Designing a minibinder against a Phascolarctobacterium helix-turn-helix protein

The target is a helix-turn-helix domain-containing protein from Phascolarctobacterium.

Target sequence: MWLSVGGMGDVMISEKAMLVGNRIKMMRLAKGLRQKHVADMLTISQSNMSNIESGRSGVNIEHLFTLQEIFACSMNDFFVDIEKSADKSSNKGYTVEDLFKIVAKLKG

Starting binder: FKKKIPTGLTRKEIARELKTYLRVLEFLEEQYENMKKEFKANPDDPKEDRKKFKKDIRNYKKNTDGFKQYIKEFVKEFKKQQ

Co-folded model of the target and the binder:
């Protein structure tokens, strides 16, 4: 089910949210932090934090940056399980100029 | 959304950060679409829950748009410092 693309339909709702949430949970547990404690740091309910960790709710960018500070990790650490299929075959790095072109085309 | 833009990054570090930011943006935009699908799939949910969820969806998009703007400013700042 996980990382299945173009398989038997597209019924995997929030698969990426589940992968990101699991990384958040694993890092919280590795730091010995209680779920309520982190929820308080994010100024959200413990129920919302539980939903984020299980993938029932999508974490937003403000919370990701705050979690990055709390866990003292890189932003990419939240996404390691997603990149399995996305970047694996690319040994070619985009140049900075290539990335600037992509950013210039971002729709508001 | 307010986050300071780092300075003194090498070209390799800038490329790494931008790749990560674009990956994160793609994730956030996909989650926004998923939230909209869930809202439409549950028309019989309690009225107050639907109103709150609709507000949460709008706030999620606002935060994501702010990140998109941050990415644009990140590129602009690096070009000034080259």
């Amino acid at each position: 089910m996980w990382l299945s693309v173009g398989g038997m339909g597209d019924v995997m709702i929030s698969e990426k949210a589940m992968l990101v949430g699991n990384r958040i949970k694993m890092m919280r547990l590795a730091k010995g932090l209680r779920q309520k404690h982190v929820a308080d740091m994010l100024t959200i309910s413990q129920s919302n934090m539980s939903n984020i960790e299980s993938g029932r709710s999508g974490v937003n960018i403000e919370h990701l940056f705050t979690l990055q500070e709390i866990f003292a990790c890189s932003m990419n650490d939240f996404f390691v399980d997603i990149e399995k299929s996305a970047d694996k075959s690319s040994n070619k790095g985009y140049t900075v100029e290539d990335l600037f072109k992509i950013v210039a085309k971002l729709k508001g | 959304f307010k986050k300071k833009i780092p300075t003194g990054l090498t070209r390799k570090e800038i490329a790494r950060e931008l790749k990560t930011y674009l990956r994160v943006l793609e994730f956030l935009e996909e989650q926004y679409e998923n939230m909209k699908k869930e809202f439409k799939a549950n028309p019989d949910d309690p009225k107050e829950d639907r109103k709150k969820f609709k507000k949460d969806i709008r706030n999620y998009k606002k935060n994501t748009d702010g990140f998109k703007q941050y990415i644009k400013e990140f590129v602009k700042e690096f070009k000034k410092q080259q």

All structures and binding outcomes here are computed predictions, with no measurements behind them.

The first mutant is L18Y/L25W/F27W/Y60M, and its predicted affinity is greatly reduced from the start. The enlarged side chains still reach the target: Y18 trades target F100 for I102 and V103, W25 stays on target L106, and W27 trades target A17 for V59. M60, however, loses the tyrosine's hydrogen bond to the backbone of target V59 and its contact with N60. Either crowding or that lost anchor could be responsible. The starting design remains the running best.

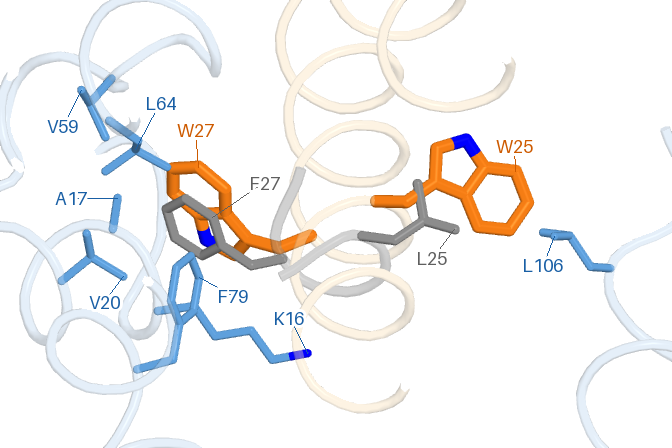
Binder F27W and L25W near target K16, V20, F79 and L106, with old side chains gray, new ones orange and target residues blue. Here and below, any dashes link polar atoms that lie close in one sampled model; the description keeps to bonds found in a majority of the models.

With L22Q/E30D, the binder is predicted to grip the target worse. L22 lies against target I102 and L106, whereas the polar glutamine keeps only I102. E30 forms a salt bridge with target K16, which aspartate, one carbon shorter, hardly reaches. Both losses plausibly contribute, and neither substitution is kept.

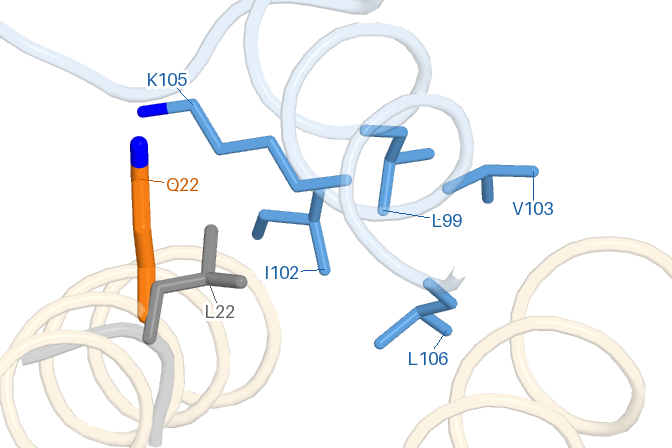
Binder L22Q beside target L99, I102, V103 and L106.

When it comes to A15I/E30W, modelled binding gets worse. Isoleucine makes fuller contact than alanine, resting on target T95, V96 and L99. Tryptophan meets target S14 but gives up the salt bridge to K16. This mutant and the previous one both break that charge pair, which suggests that it matters, although neither tests it alone.

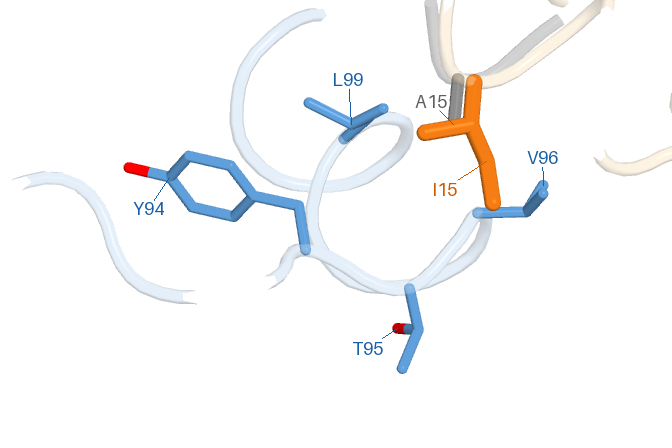
Binder A15I beside target Y94, T95, V96 and L99.

In silico, T20Y/F78L should lower affinity for the target. T20, in the binder's first helix, fits against target M75 and N76, while the bulkier tyrosine retains only N76. In the second helix, F78 meets target F100, but leucine finds no stable partner. Less hydrophobic contact on both helices is a likely explanation.

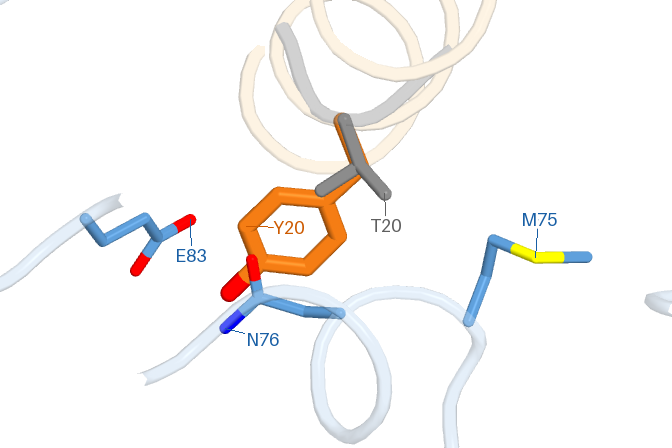
Binder T20Y near target M75, N76 and E83.

With K3F/R23Y/Y60A/V75F, the binder is expected to bind less tightly. Y23 still touches target E83 and hydrogen bonds to D87, but a neutral ring cannot reproduce arginine's salt bridges to these acids. A60 loses the bond to the backbone of target V59. F3 adds contact with target E62, and F75 keeps the valine's partners. The whole binder also shifts on the target, making the cause hard to assign.

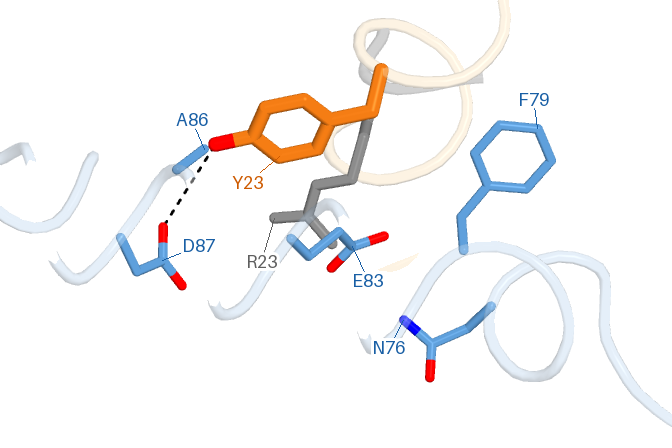
Binder R23Y among target N76, E83, A86 and D87.

Against the running best, still the starting design, F27Y/Q31M is predicted to make a better binder. Tyrosine keeps an aromatic ring against target K16, V20 and F79, and its hydroxyl allows a hydrogen bond to the backbone of target V59. Where Q31 only skims the surface, methionine settles on target G58 and on A17, which binder position 27 no longer covers. Binder E26 also gains a salt bridge to target K16. The two substitutions may complement each other, and both are carried forward in the new running best.

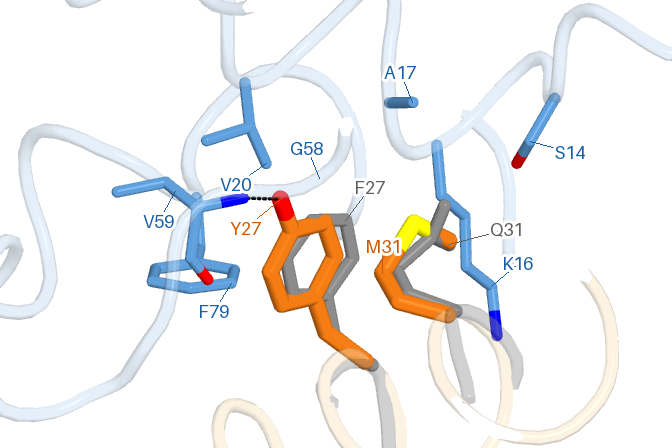
Binder F27Y and Q31M with target K16, A17, V20, G58, V59 and F79.

Predicted affinity after K3Y/K19I/L28D/F39L is sharply reduced. Y3 adds contact with target E69 and a hydrogen bond to T66, I19 stays on target L99, and binder position 39 has no lasting contact either way. Suspicion therefore falls on D28, which loses target N60 and puts a charge against the hydrophobic I61. Stripping water from a carboxylate without giving it a partner is generally costly.

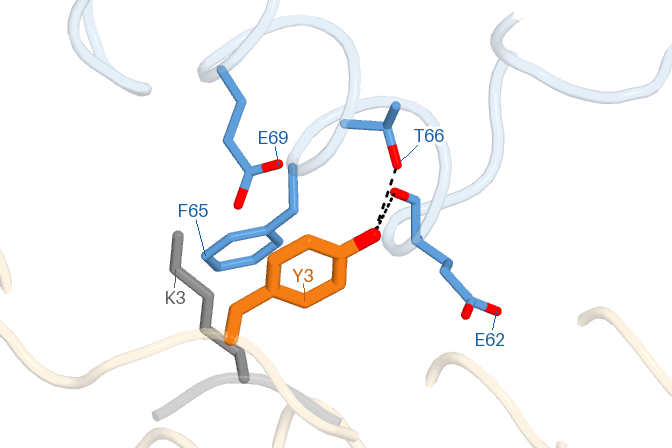
Binder K3Y near target E62, F65, T66 and E69.

With L28S/D65Q/F67E/K72E, the modelled binder grips the target far worse. Serine gives up the leucine's contacts with target N60 and I61. E67 hydrogen bonds to the backbone of target I61 but loses the aromatic contact with F65. E72 forfeits the lysine's bond to the backbone of target L106, while Q65 makes no consistent contact. The binder shifts position, probably in part because both substitutions beside target I61 remove hydrophobic bulk.

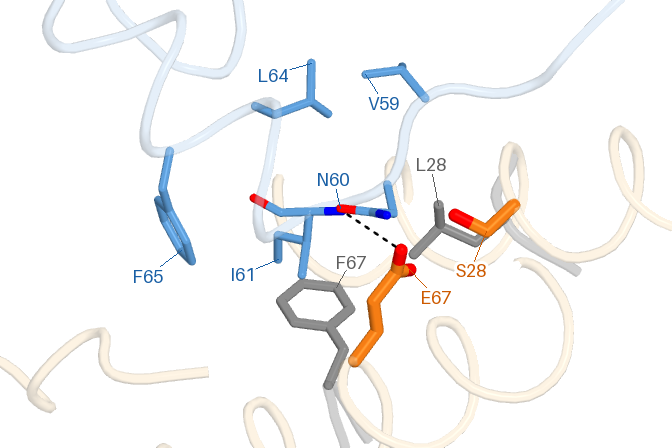
Binder F67E and L28S around target V59, N60, I61 and F65.

Now, when it comes to K3E/V24A/L25V/N63S, computed binding gets better. S63 forms a hydrogen bond to target E62, which the asparagine only brushes. A24 keeps target F79 but lets go of M75, and V25 draws back from target L106. E3 stays on target F65 despite the nearby negative charge of E69.

These local changes do not readily explain the gain. Smaller side chains on the first helix may let the second sit closer, since binder Y60, D65 and K68 gain contact with target V59, G108 and L106, respectively. All four substitutions join the running best.

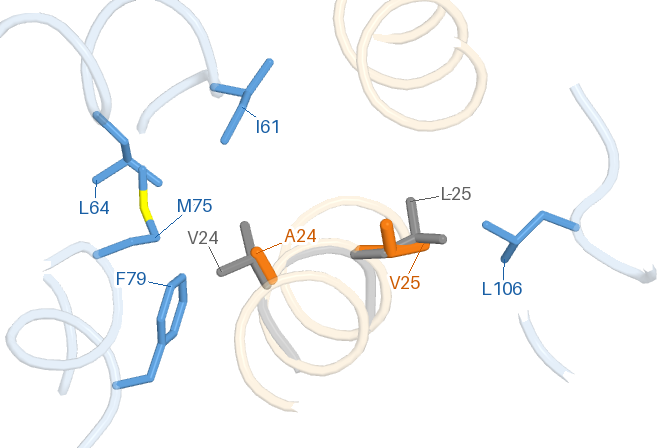
Binder V24A and L25V with target I61, M75, F79 and L106.

In silico, R23I/S63D should leave affinity about where it is. In the running best, R23 leans on target F79 without its original salt bridges, and isoleucine can supply similar contact. D63 replaces the hydrogen bond to target E62 with a nearby like charge, while binder T20 gains a bond to target N76. Either the serine's bond is worth little or the changes offset each other. The running best stays.

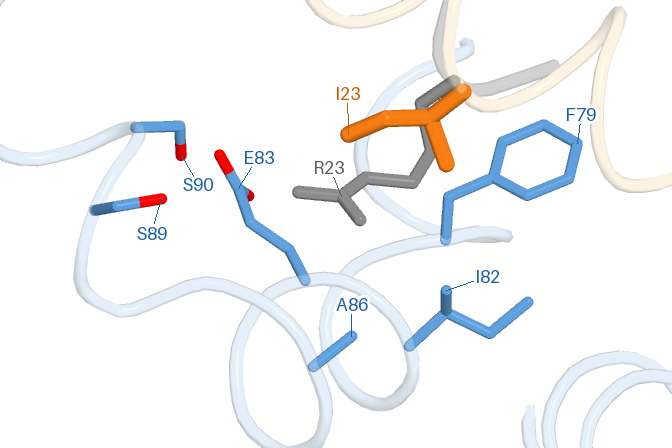
Binder R23I near target F79, I82, E83 and A86.

With E3A/E26K/F78L/K79D, the binder is expected to bind less tightly. A3 removes the like charge near target E69 and keeps F65, but any benefit is outweighed. Reversing the charge at binder position 26 breaks the salt bridge to target K16. L78 again loses target F100, and D79 sets a carboxylate against that same ring. The cost could arise at either site.

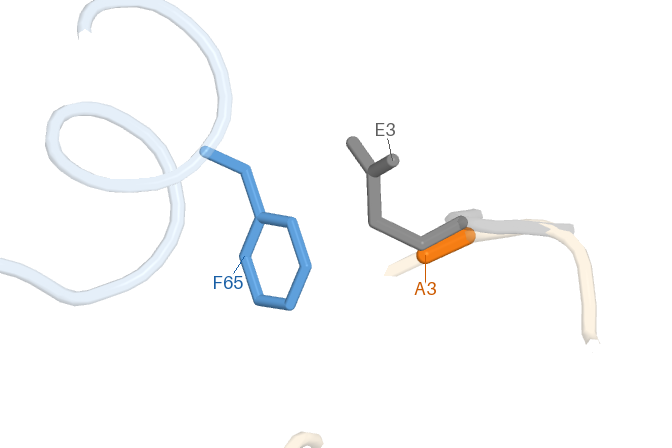
Binder E3A beside target F65.

Against the running best, A15K/I71M is predicted to leave binding essentially unchanged. The lysine stretches along target V96 and L99, which alanine only grazes, and hydrogen bonds to the backbone of target Y94. Methionine covers target V103 and L106 as isoleucine does, a conservative hydrophobic exchange. The added contacts bring no evident net gain, and the pair is not adopted.

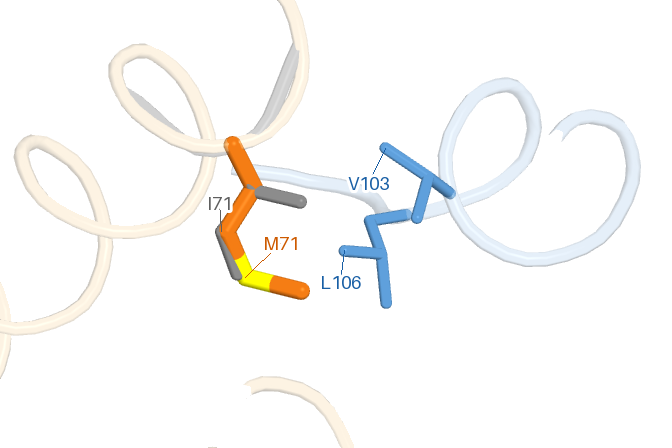
Binder I71M against target V103 and L106.

Computed affinity after Y27R/L28E is greatly reduced. The mutant cannot be placed reliably on the target, so its contacts are unknown. In the running best, Y27 lies among target K16, V20, V59 and F79, and L28 covers target N60 and I61. Charged replacements probably suit this largely hydrophobic patch poorly, and arginine might also be repelled by target K16.

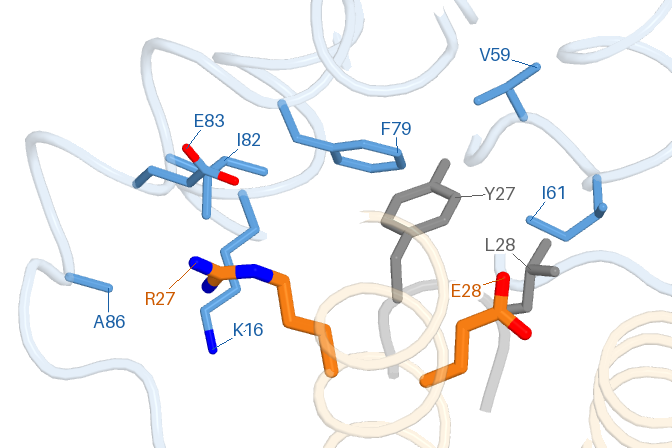
Binder Y27R and L28E shown with target K16, V59, I61 and F79.

With R11K/A24I/F67Y/I71V, the binder is predicted to hold the target less well. K11 keeps target V96 but loses the arginine's salt bridge to E97. I24 reaches target M75, while binder T20 loses it. Y67 retains target I61 and F65, and V71 retains target V103 and L106. The broken salt bridge and the restored bulk at binder position 24 are reasonable suspects, though the extra hydroxyl on Y67 cannot be excluded.

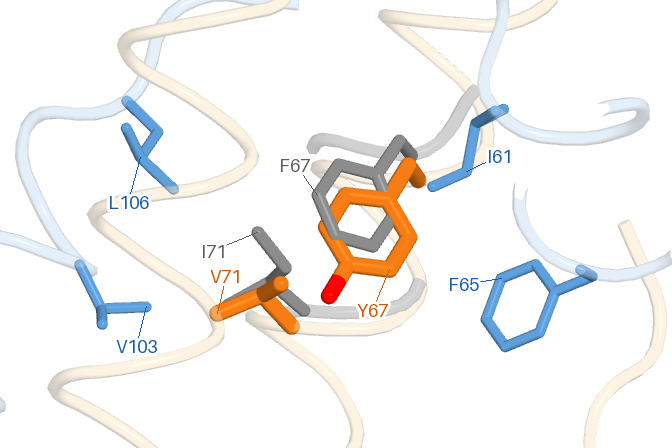
Binder F67Y and I71V with target I61, F65, V103 and L106.

When it comes to E30W/K72V, modelled binding gets much worse. W30 touches target S14 and K16 but lacks the glutamate's hydrogen bond and salt bridge to them. Valine's side chain cannot replace the lysine's bond to the backbone of target L106, and nearby binder K68 loses target K107 as well. Weakening two separate regions at once may explain the size of the drop.

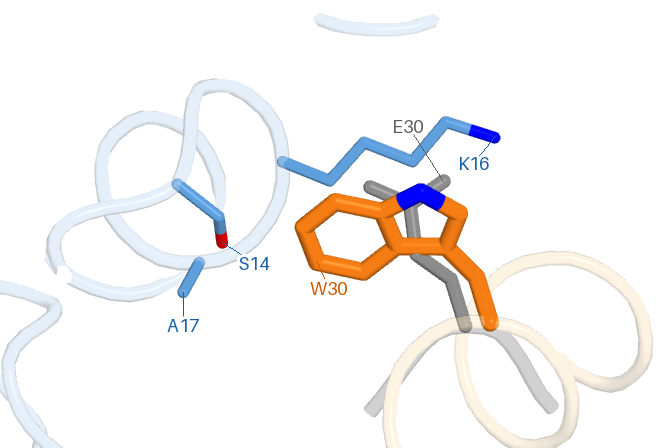
Binder E30W beside target S14, K16 and A17.

In silico, R23K/S63L/I71V/F78Y should not appreciably alter affinity. K23 moves from target F79 to E83, and L63 exchanges the serine's hydrogen bond for contact with target N60 and E62. V71 keeps target V103 but loses L106, and Y78 only grazes target F100. New contacts, including binder I14 with target V96, may compensate. These positions appear to allow some variation, but the running best is retained.

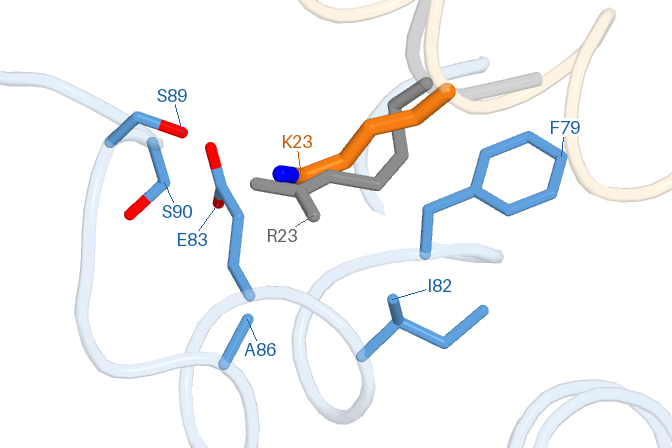
Binder R23K near target F79, I82, E83 and A86.

With A15W/Y27V/E38F/V75F, the binder is expected to bind far less tightly. The new rings all find partners: W15 meets target Y94 and L99, F38 meets target W2, L3 and V5, and F75 stays on target F100 and V103. Yet the short V27 loses target V20 and V59, including the backbone hydrogen bond. Binder R11 also leaves target V96 and E97, and binder L18 leaves target F100. Added bulk at the edges apparently cannot repay these losses and may cause some of them.

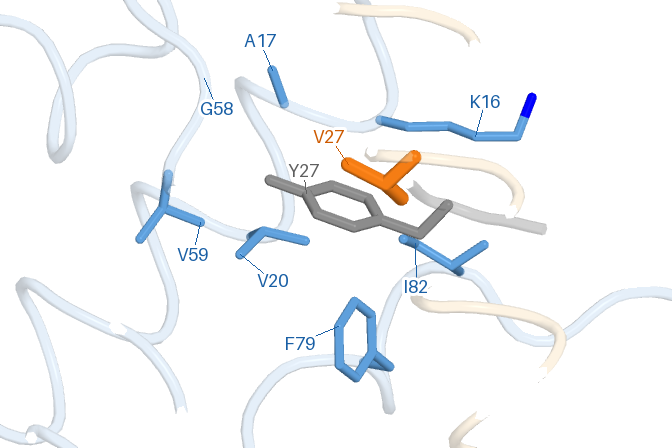
Binder Y27V among target K16, V20, V59 and F79.

The best design overall is the starting binder with K3E/V24A/L25V/F27Y/Q31M/N63S. It is predicted to bind far better than the start, and its interface is modelled with confidence.

Final binder: FKEKIPTGLTRKEIARELKTYLRAVEYLEEMYENMKKEFKANPDDPKEDRKKFKKDIRNYKKSTDGFKQYIKEFVKEFKKQQ

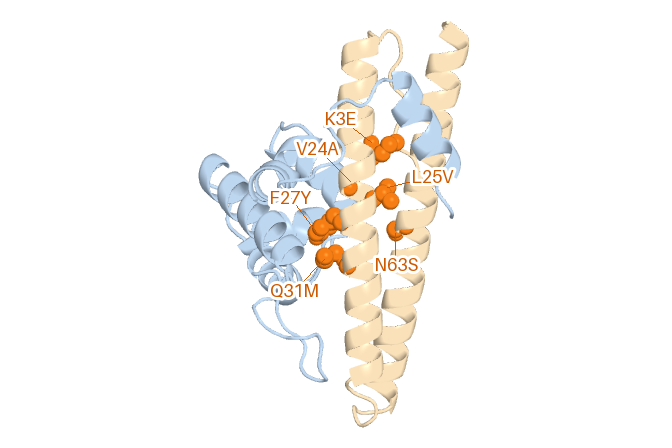
The whole final complex, with the target pale blue, the binder pale orange and the side chains that differ from the start as orange spheres.

The predictions favor a hydrophobic center secured by hydrogen bonds to the target's backbone. Because every mutant combines substitutions, the preference at each position is an inference. The favored binder has tyrosine at 27 to cover target V20 and F79 and bond to V59, methionine at 31 against target A17 and G58, and tyrosine at 60, also bonding to target V59. Hydrophobic L28 and F67 cover target I61, while binder L18, L22, I71, V75 and F78 meet the target's hydrophobic residues from L99 to L106.

Around this center, the predictions favor glutamates at binder positions 26 and 30 for target K16, arginine at 11 for target E97, and lysines at 68 and 72 for the backbone of target K107 and L106. Small side chains appear to suit binder positions 24 and 25, while 15, 23, 63 and 71 tolerate some change. The changes to avoid, by these predictions, are charges at binder positions 27, 28 or 67, loss of either tyrosine bonded to target V59, and large rings added at the expense of an existing salt bridge.